The target was the divalent-cation tolerance protein CutA from Shewanella.

Target sequence: MQPEYLMVITTCPDHDCAQRIASALVQAKLAACVQIVSPVTSVYHWQEQVCQETEYPLHIKCQAKHYQQLQQELQNLHPYEVPQIVAVPLTYGLPAYFDWIKDTTQP

Starting minibinder sequence: SGELVERLRRQAEALELFLEDVKRSDSPASQERTLRRMMEKLARMMEELREGGDVEGSEDARELMERMERLYQEMADFLEEVLAR

A model of the two together, with the target as the first chain:
């Protein structure tokens, strides 16, 4: 069964980028809500070295049917060619909250 | 096509805004890594425009290519400043 609602996760290299993306997604009615999460330390390989960076996760609540359009908008706005963009299904949730997501996301 | 040009224009505008964020950062190591990743994306965008955008026949595509080339040079100039620190 395909999920009807998703939380999409991306990370931004700074807070201003996160704010612009969050605002753009809500204004376009692609996301019902975007939480800009407290910064995290990302640890990863870059050019054969282990790096650490402070990054800002975005938790994006949306309808699954808009995912492809939402992904394209993230790719348009994110400064990296291959940013982290992943989605998890919202398998359970308060029905009124899901109704609100549906009602507020009409891009 | 016009859809390709419009999509790439929006991406270029986003990179322009983000470059100003990078210039305000206090970390030269982070600036270097971020700039290199941004330049990689912009180079790919320019390649995509050359392959699909009719740069010689479309004024919109030609103007966008010039805008992206200027942005790439600005990023390269700033990266040189960061590396000289």
């Amino acid at each position: 069964m395909q999920p009807e609602y998703l939380m999409v996760i991306t990370t931004c290299p700074d807070h201003d980028c996160a704010q612009r993306i969050a605002s753009a997604l809500v204004q376009a009615k692609l996301a019902a809500c975007v939480q800009i999460v407290s910064p995290v330390t990302s640890v990863y390989h870059w050019q054969e070295q282990v790096c650490q960076e402070t990054e800002y996760p975005l938790h994006i609540k949306c309808q699954a049917k808009h995912y492809q359009q939402l992904q394209q908008e993230l790719q348009n706005l994110h400064p990296y060619e291959v940013p982290q963009i992943v989605a998890v299904p919202l398998t359970y949730g308060l029905p009124a909250y899901f109704d609100w997501i549906k009602d507020t996301t009409q891009p | 096509s016009g859809e390709l040009v419009e999509r790439l224009r929006r991406q270029a505008e986003a990179l322009e805004l983000f470059l100003e964020d990078v210039k305000r950062s206090d970390s030269p190591a982070s600036q270097e890594r971020t700039l290199r990743r941004m330049m990689e994306k912009l180079a790919r965008m320019m390649e995509e425009l050359r392959e699909g955008g009719d740069v010689e026949g479309s004024e919109d595509a030609r103007e966008l290519m010039e805008r992206m080339e200027r942005l790439y040079q600005e990023m390269a100039d700033f990266l040189e400043e960061v590396l000289a620190r």

All structures and effects on binding described here were predicted rather than measured, and are best read as plausible estimates.

## Mutant 1: positions 33 and 38

Arg33→Ile/Met38→Trp ranked far worse than the starting design and was discarded. In the binder's second helix, Arg33 had lain against the target's Trp46, Cys51 and Glu53, forming a salt bridge to Glu53 and a hydrogen bond to the Gln52 backbone, while Met38 only grazed target Pro79. The mutant could not be placed reliably on the target, and either mutation may have been responsible.

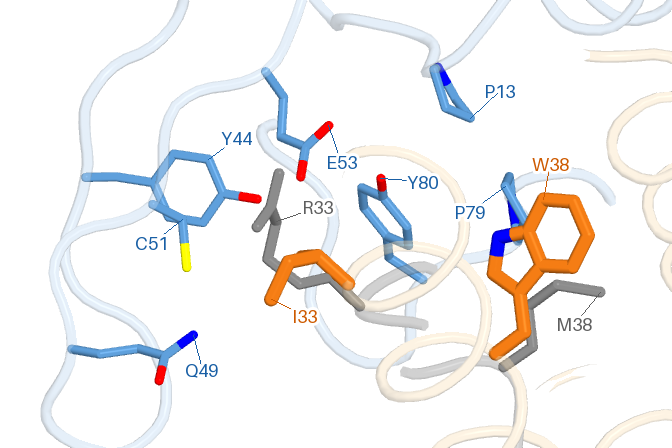
Arg33→Ile/Met38→Trp near target Tyr44, Cys51, Glu53 and Pro79, with old side chains gray, new ones orange and target residues blue. In every panel, a dashed line is a polar contact in that particular model; the discussion ignores those that don't recur across predictions.

## Mutant 2: position 44

Arg44→Gln scored below the starting design, which remained the working design. Both side chains reached from the second helix to target Glu81, but neutral glutamine could not keep the salt bridge. New contacts from binder Arg7 and Arg37 did not compensate, suggesting that positive charge near this loop glutamate mattered.

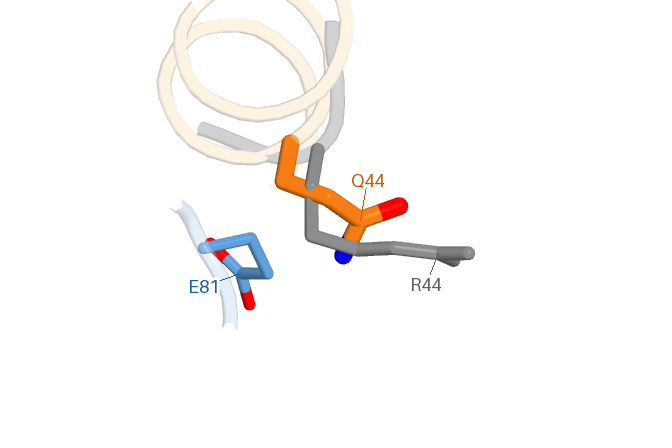
Arg44→Gln beside target Glu81.

## Mutant 3: positions 14 and 37

With Ala14→Thr/Arg37→Leu, the modelled interaction became much weaker, and the pair was rejected. In the first helix, Ala14 had rested on target Leu77, which threonine scarcely reached. In the second, Arg37 had spanned target Trp46 and Tyr80, whereas leucine met only Tyr80. Binder Arg33 also lost its hold on target Cys51 and Gln52. Thinner packing may explain the decline, though the two mutations' effects could not be separated.

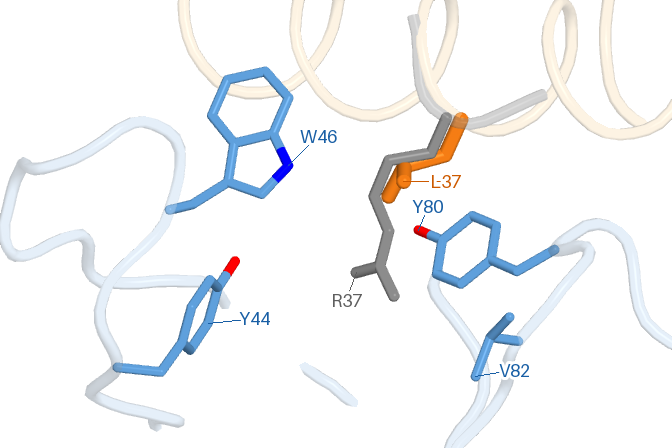
Arg37→Leu with target Tyr44, Trp46, Tyr80 and Val82.

## Mutant 4: position 36

Arg36→Lys left computed binding essentially unchanged and was not retained. Arginine had leaned from the second helix onto target Trp46, while lysine kept the charge but merely brushed target Gln47. This particular contact with the tryptophan appeared dispensable.

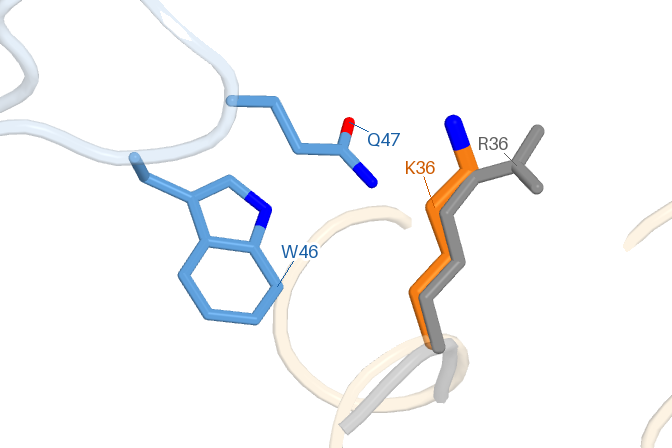
Arg36→Lys near target Trp46 and Gln47.

## Mutant 5: position 14

Ala14→Arg ranked about level with the working design, which stayed in place. Arginine preserved the packing on target Leu77 and added a hydrogen bond to the Asn76 backbone. Among other rearrangements, however, binder Arg10 lost its salt bridge to target Glu73. The site evidently had room for a long side chain, but gains and losses may have cancelled.

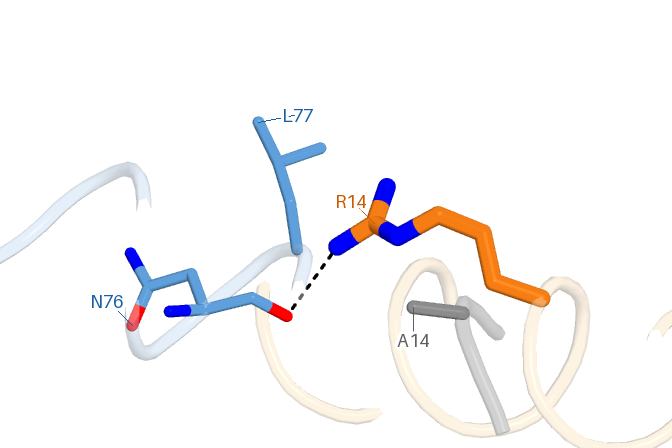
Ala14→Arg beside target Asn76 and Leu77.

## Mutant 6: position 41

Computed binding fell sharply with Lys41→Val, and the mutation was dropped. From the second helix, lysine had run along target Tyr80 and Glu81 and hydrogen-bonded to the backbone of Gln75 and His78, where a target helix ends. Exposed carbonyls at such a helix end generally welcome a positive amine. Valine has neither that group nor the reach, which probably explains why no dependable binding mode emerged.

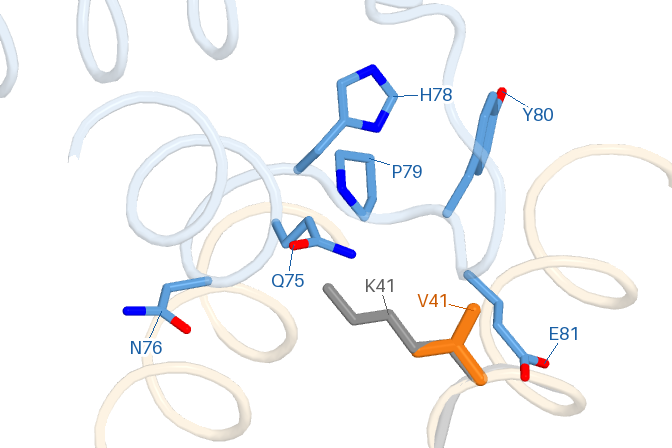
Lys41→Val, overlaid on the earlier design's pose, with target Gln75, His78, Tyr80 and Glu81.

## Mutant 7: position 48

Glu48→Arg was computed to be favorable, and this mutant became the working design. The glutamate, in the second helix, had made no consistent contact with the target. Arginine formed a salt bridge with target Glu81, and binder Lys41 gained packing on target Pro79. Reversing the charge plausibly helped for the same reason that neutralizing Arg44 had hurt.

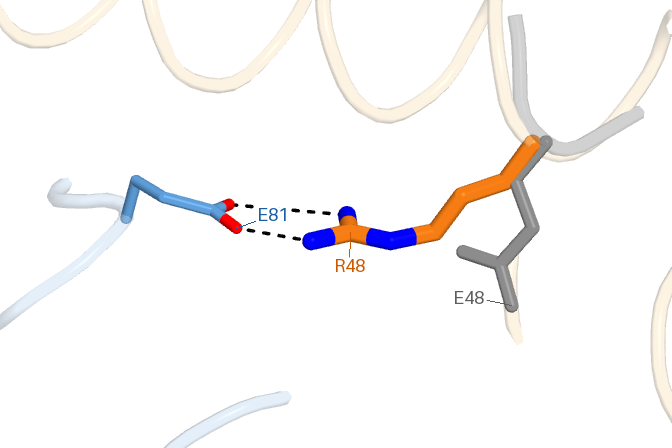
Glu48→Arg with target Glu81.

## Mutant 8: position 10

Arg10→Leu ranked worse than the working design and was set aside. This first-helix position exchanged a salt bridge with target Glu73 for packing on Asn76 and Leu77, and binder Arg37 slipped off target Trp46. The new nonpolar contact apparently did not repay these losses.

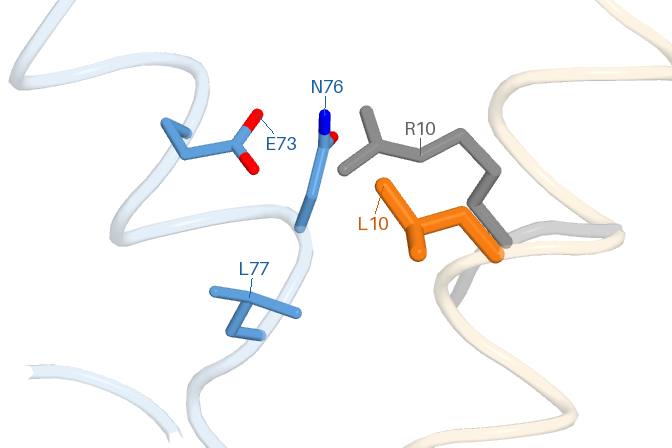
Arg10→Leu near target Glu73, Asn76 and Leu77.

## Mutant 9: position 30

Ser30→Val made no appreciable difference to the ranking and was not adopted. Serine, in the second helix, had hydrogen-bonded to target Glu53, which valine only skimmed. Binder Phe18 also shifted from target Arg20, Leu77 and His78 toward Pro13 and Asp14. The hydrogen bond seemed to contribute little.

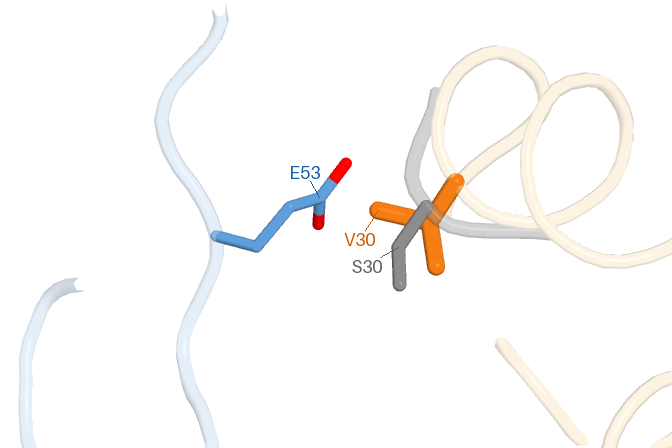
Ser30→Val beside target Glu53.

## Mutant 10: position 18

The modelled interaction grew stronger with Phe18→Met, which was carried forward. From the first helix, phenylalanine had contacted target Cys17, Arg20, Leu77, His78 and Pro79. Methionine kept Cys17 and Pro79, gave up the others and reached Pro13. Its flexible, nonpolar chain may have fitted between the prolines more comfortably than a rigid ring, despite touching less of the target.

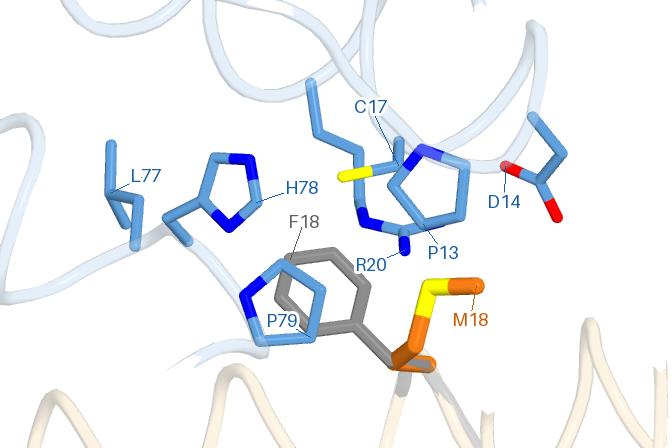
Phe18→Met among target Pro13, Cys17, Arg20, Leu77, His78 and Pro79.

## Mutant 11: positions 25 and 33

Ser25→Met/Arg33→His scored above the working design and replaced it. Methionine, in a binder loop, made glancing contact with target Pro13 and Asp14, where serine had made no steady contact. Histidine gave up the salt bridge to target Glu53 but kept the packing on Trp46, Cys51 and Glu53, and both packed against and hydrogen-bonded to Tyr44. Binder Arg37 also bonded to that tyrosine, and binder Thr34 settled on target Pro13. A polar ring plausibly suited these aromatic-bearing strands, although neither mutation was tested alone.

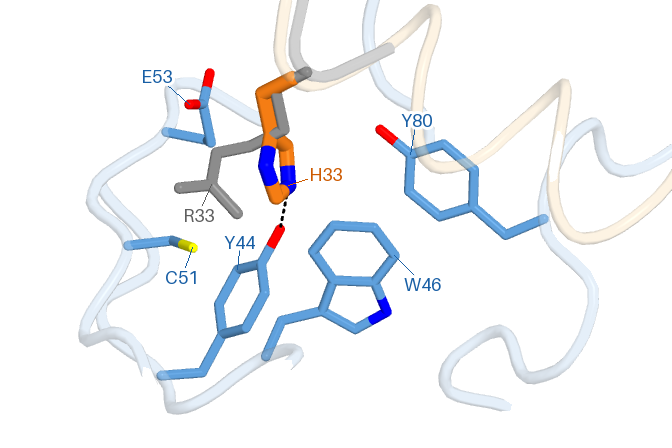
Arg33→His with target Tyr44, Trp46, Cys51 and Glu53.

## Mutant 12: position 41

Lys41→Pro was computed to be highly unfavorable and was not kept. Lysine had still been bonded to the backbone of target Gln75 and His78 while lying along Pro79, Tyr80 and Glu81. As with valine, the prediction found no convincing placement for the binder. Loss of the long, amine-tipped side chain was the likely common cause, and proline may also have distorted the second helix.

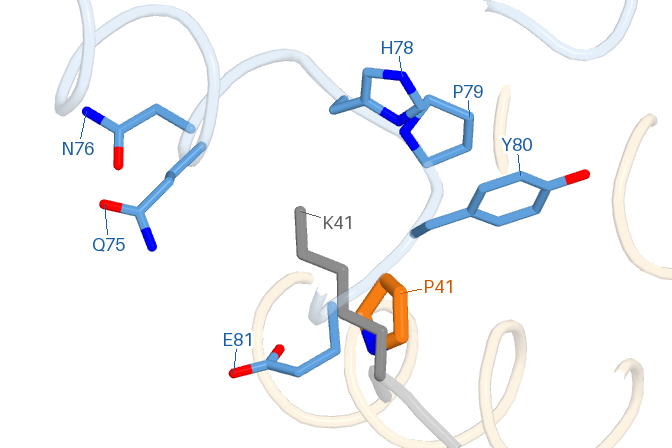
Lys41→Pro, shown with target Gln75, His78, Pro79, Tyr80 and Glu81.

## Mutant 13: position 11

Gln11→Trp scored far below the working design, so glutamine stayed. Both side chains, projecting from the first helix, packed against and hydrogen-bonded to target Asn76. The contacts therefore did not explain the drop, although the bulky indole may have been awkward against this polar stretch of helix.

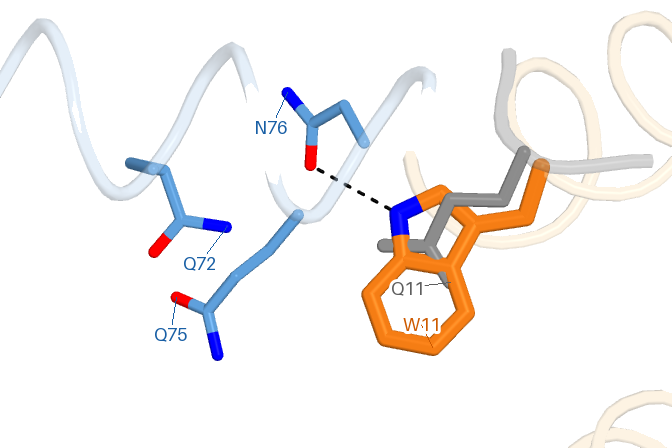
Gln11→Trp near target Gln72, Gln75 and Asn76.

## Mutant 14: position 15

Computed binding went down with Leu15→Phe, and the mutation was rejected. Phenylalanine lay against target Pro79 as leucine had in the first helix, but binder Glu40 lost contact with target Glu81, and binder Lys41 with Pro79. The rigid ring may have fitted less well against this loop.

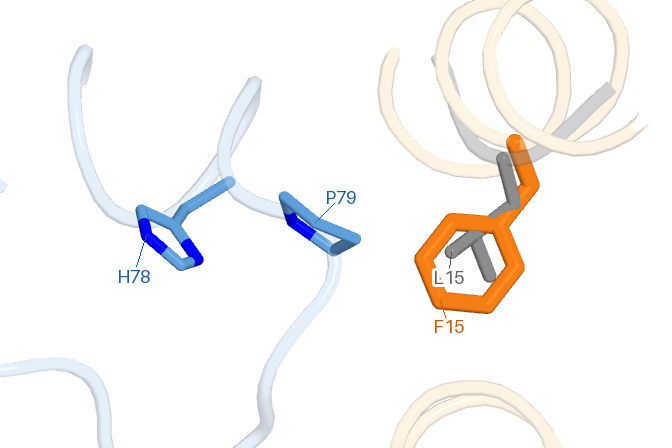
Leu15→Phe beside target His78 and Pro79.

## Mutant 15: position 18

Met18→Glu ranked far worse, and methionine was retained. It had nestled among target Pro13, Cys17 and Pro79, whereas the glutamate mutant had no well-defined position on the target. Burying a carboxylate in this nonpolar patch, close to the target's acidic Asp14, was probably costly.

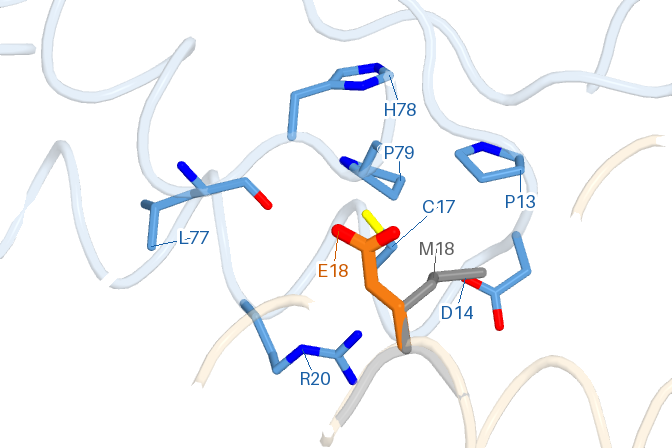
Met18→Glu, superimposed on the earlier design's pose, with target Pro13, Asp14, Cys17 and Pro79.

## Mutant 16: position 15

With Leu15→Met, the modelled interaction held roughly steady, and the working design kept its leucine. Methionine likewise packed on target Pro79. Binder Lys41 lost contact with that proline, as it had in the phenylalanine mutant, so this loss alone was unlikely to explain the earlier decline. Side-chain shape seemed the likelier distinction.

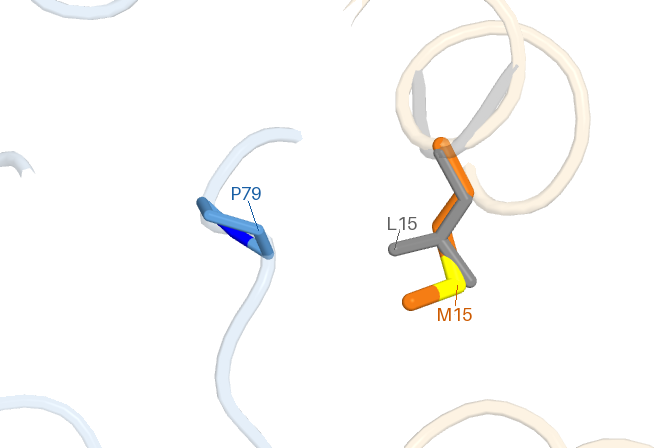
Leu15→Met against target Pro79.

## The resulting design

The best design carried Phe18→Met/Ser25→Met/Arg33→His/Glu48→Arg. It ranked far better than the starting design, and its interface was predicted with confidence.

Final sequence: SGELVERLRRQAEALELMLEDVKRMDSPASQEHTLRRMMEKLARMMERLREGGDVEGSEDARELMERMERLYQEMADFLEEVLAR

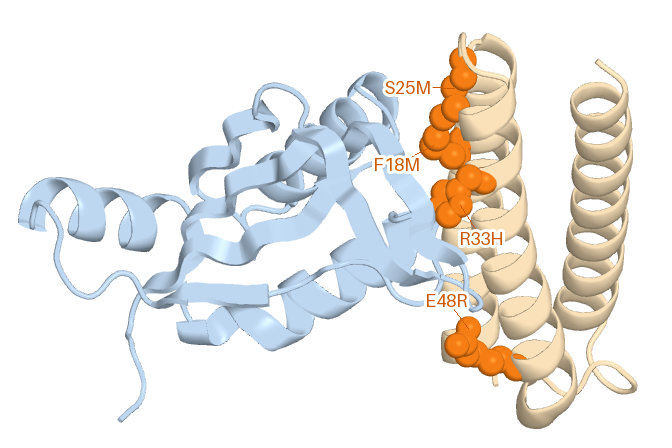
The whole final complex, with the target pale blue, the binder pale orange and side chains that differ from the start as orange spheres.

## What the predictions favored

The predictions favored a binder that gripped the target's His78 to Val82 loop with both helices. Binder position 41 needed its lysine, whose amine reached the target backbone at Gln75 and His78. Position 18 did best with flexible, nonpolar methionine among target Pro13, Cys17 and Pro79, while position 15 accepted leucine or methionine against that last proline.

Around this center, arginines at binder positions 44 and 48 were favored near target Glu81, as was arginine at position 10 opposite Glu73. Glutamine was preferred at position 11, facing target Asn76. On the target's strands, the best design engaged Tyr44 and Trp46 through His33 and Arg37, accompanied by Met25 in the binder's loop, although the evidence for these came only from paired mutations. Binder positions 14, 30 and 36 tolerated arginine, valine and lysine, respectively, without gain.

The changes to avoid were short nonpolar residues at binder position 41, negative charge at 18, large aromatic rings at 11 and 15, and removal of the positive charge at 10 or 44.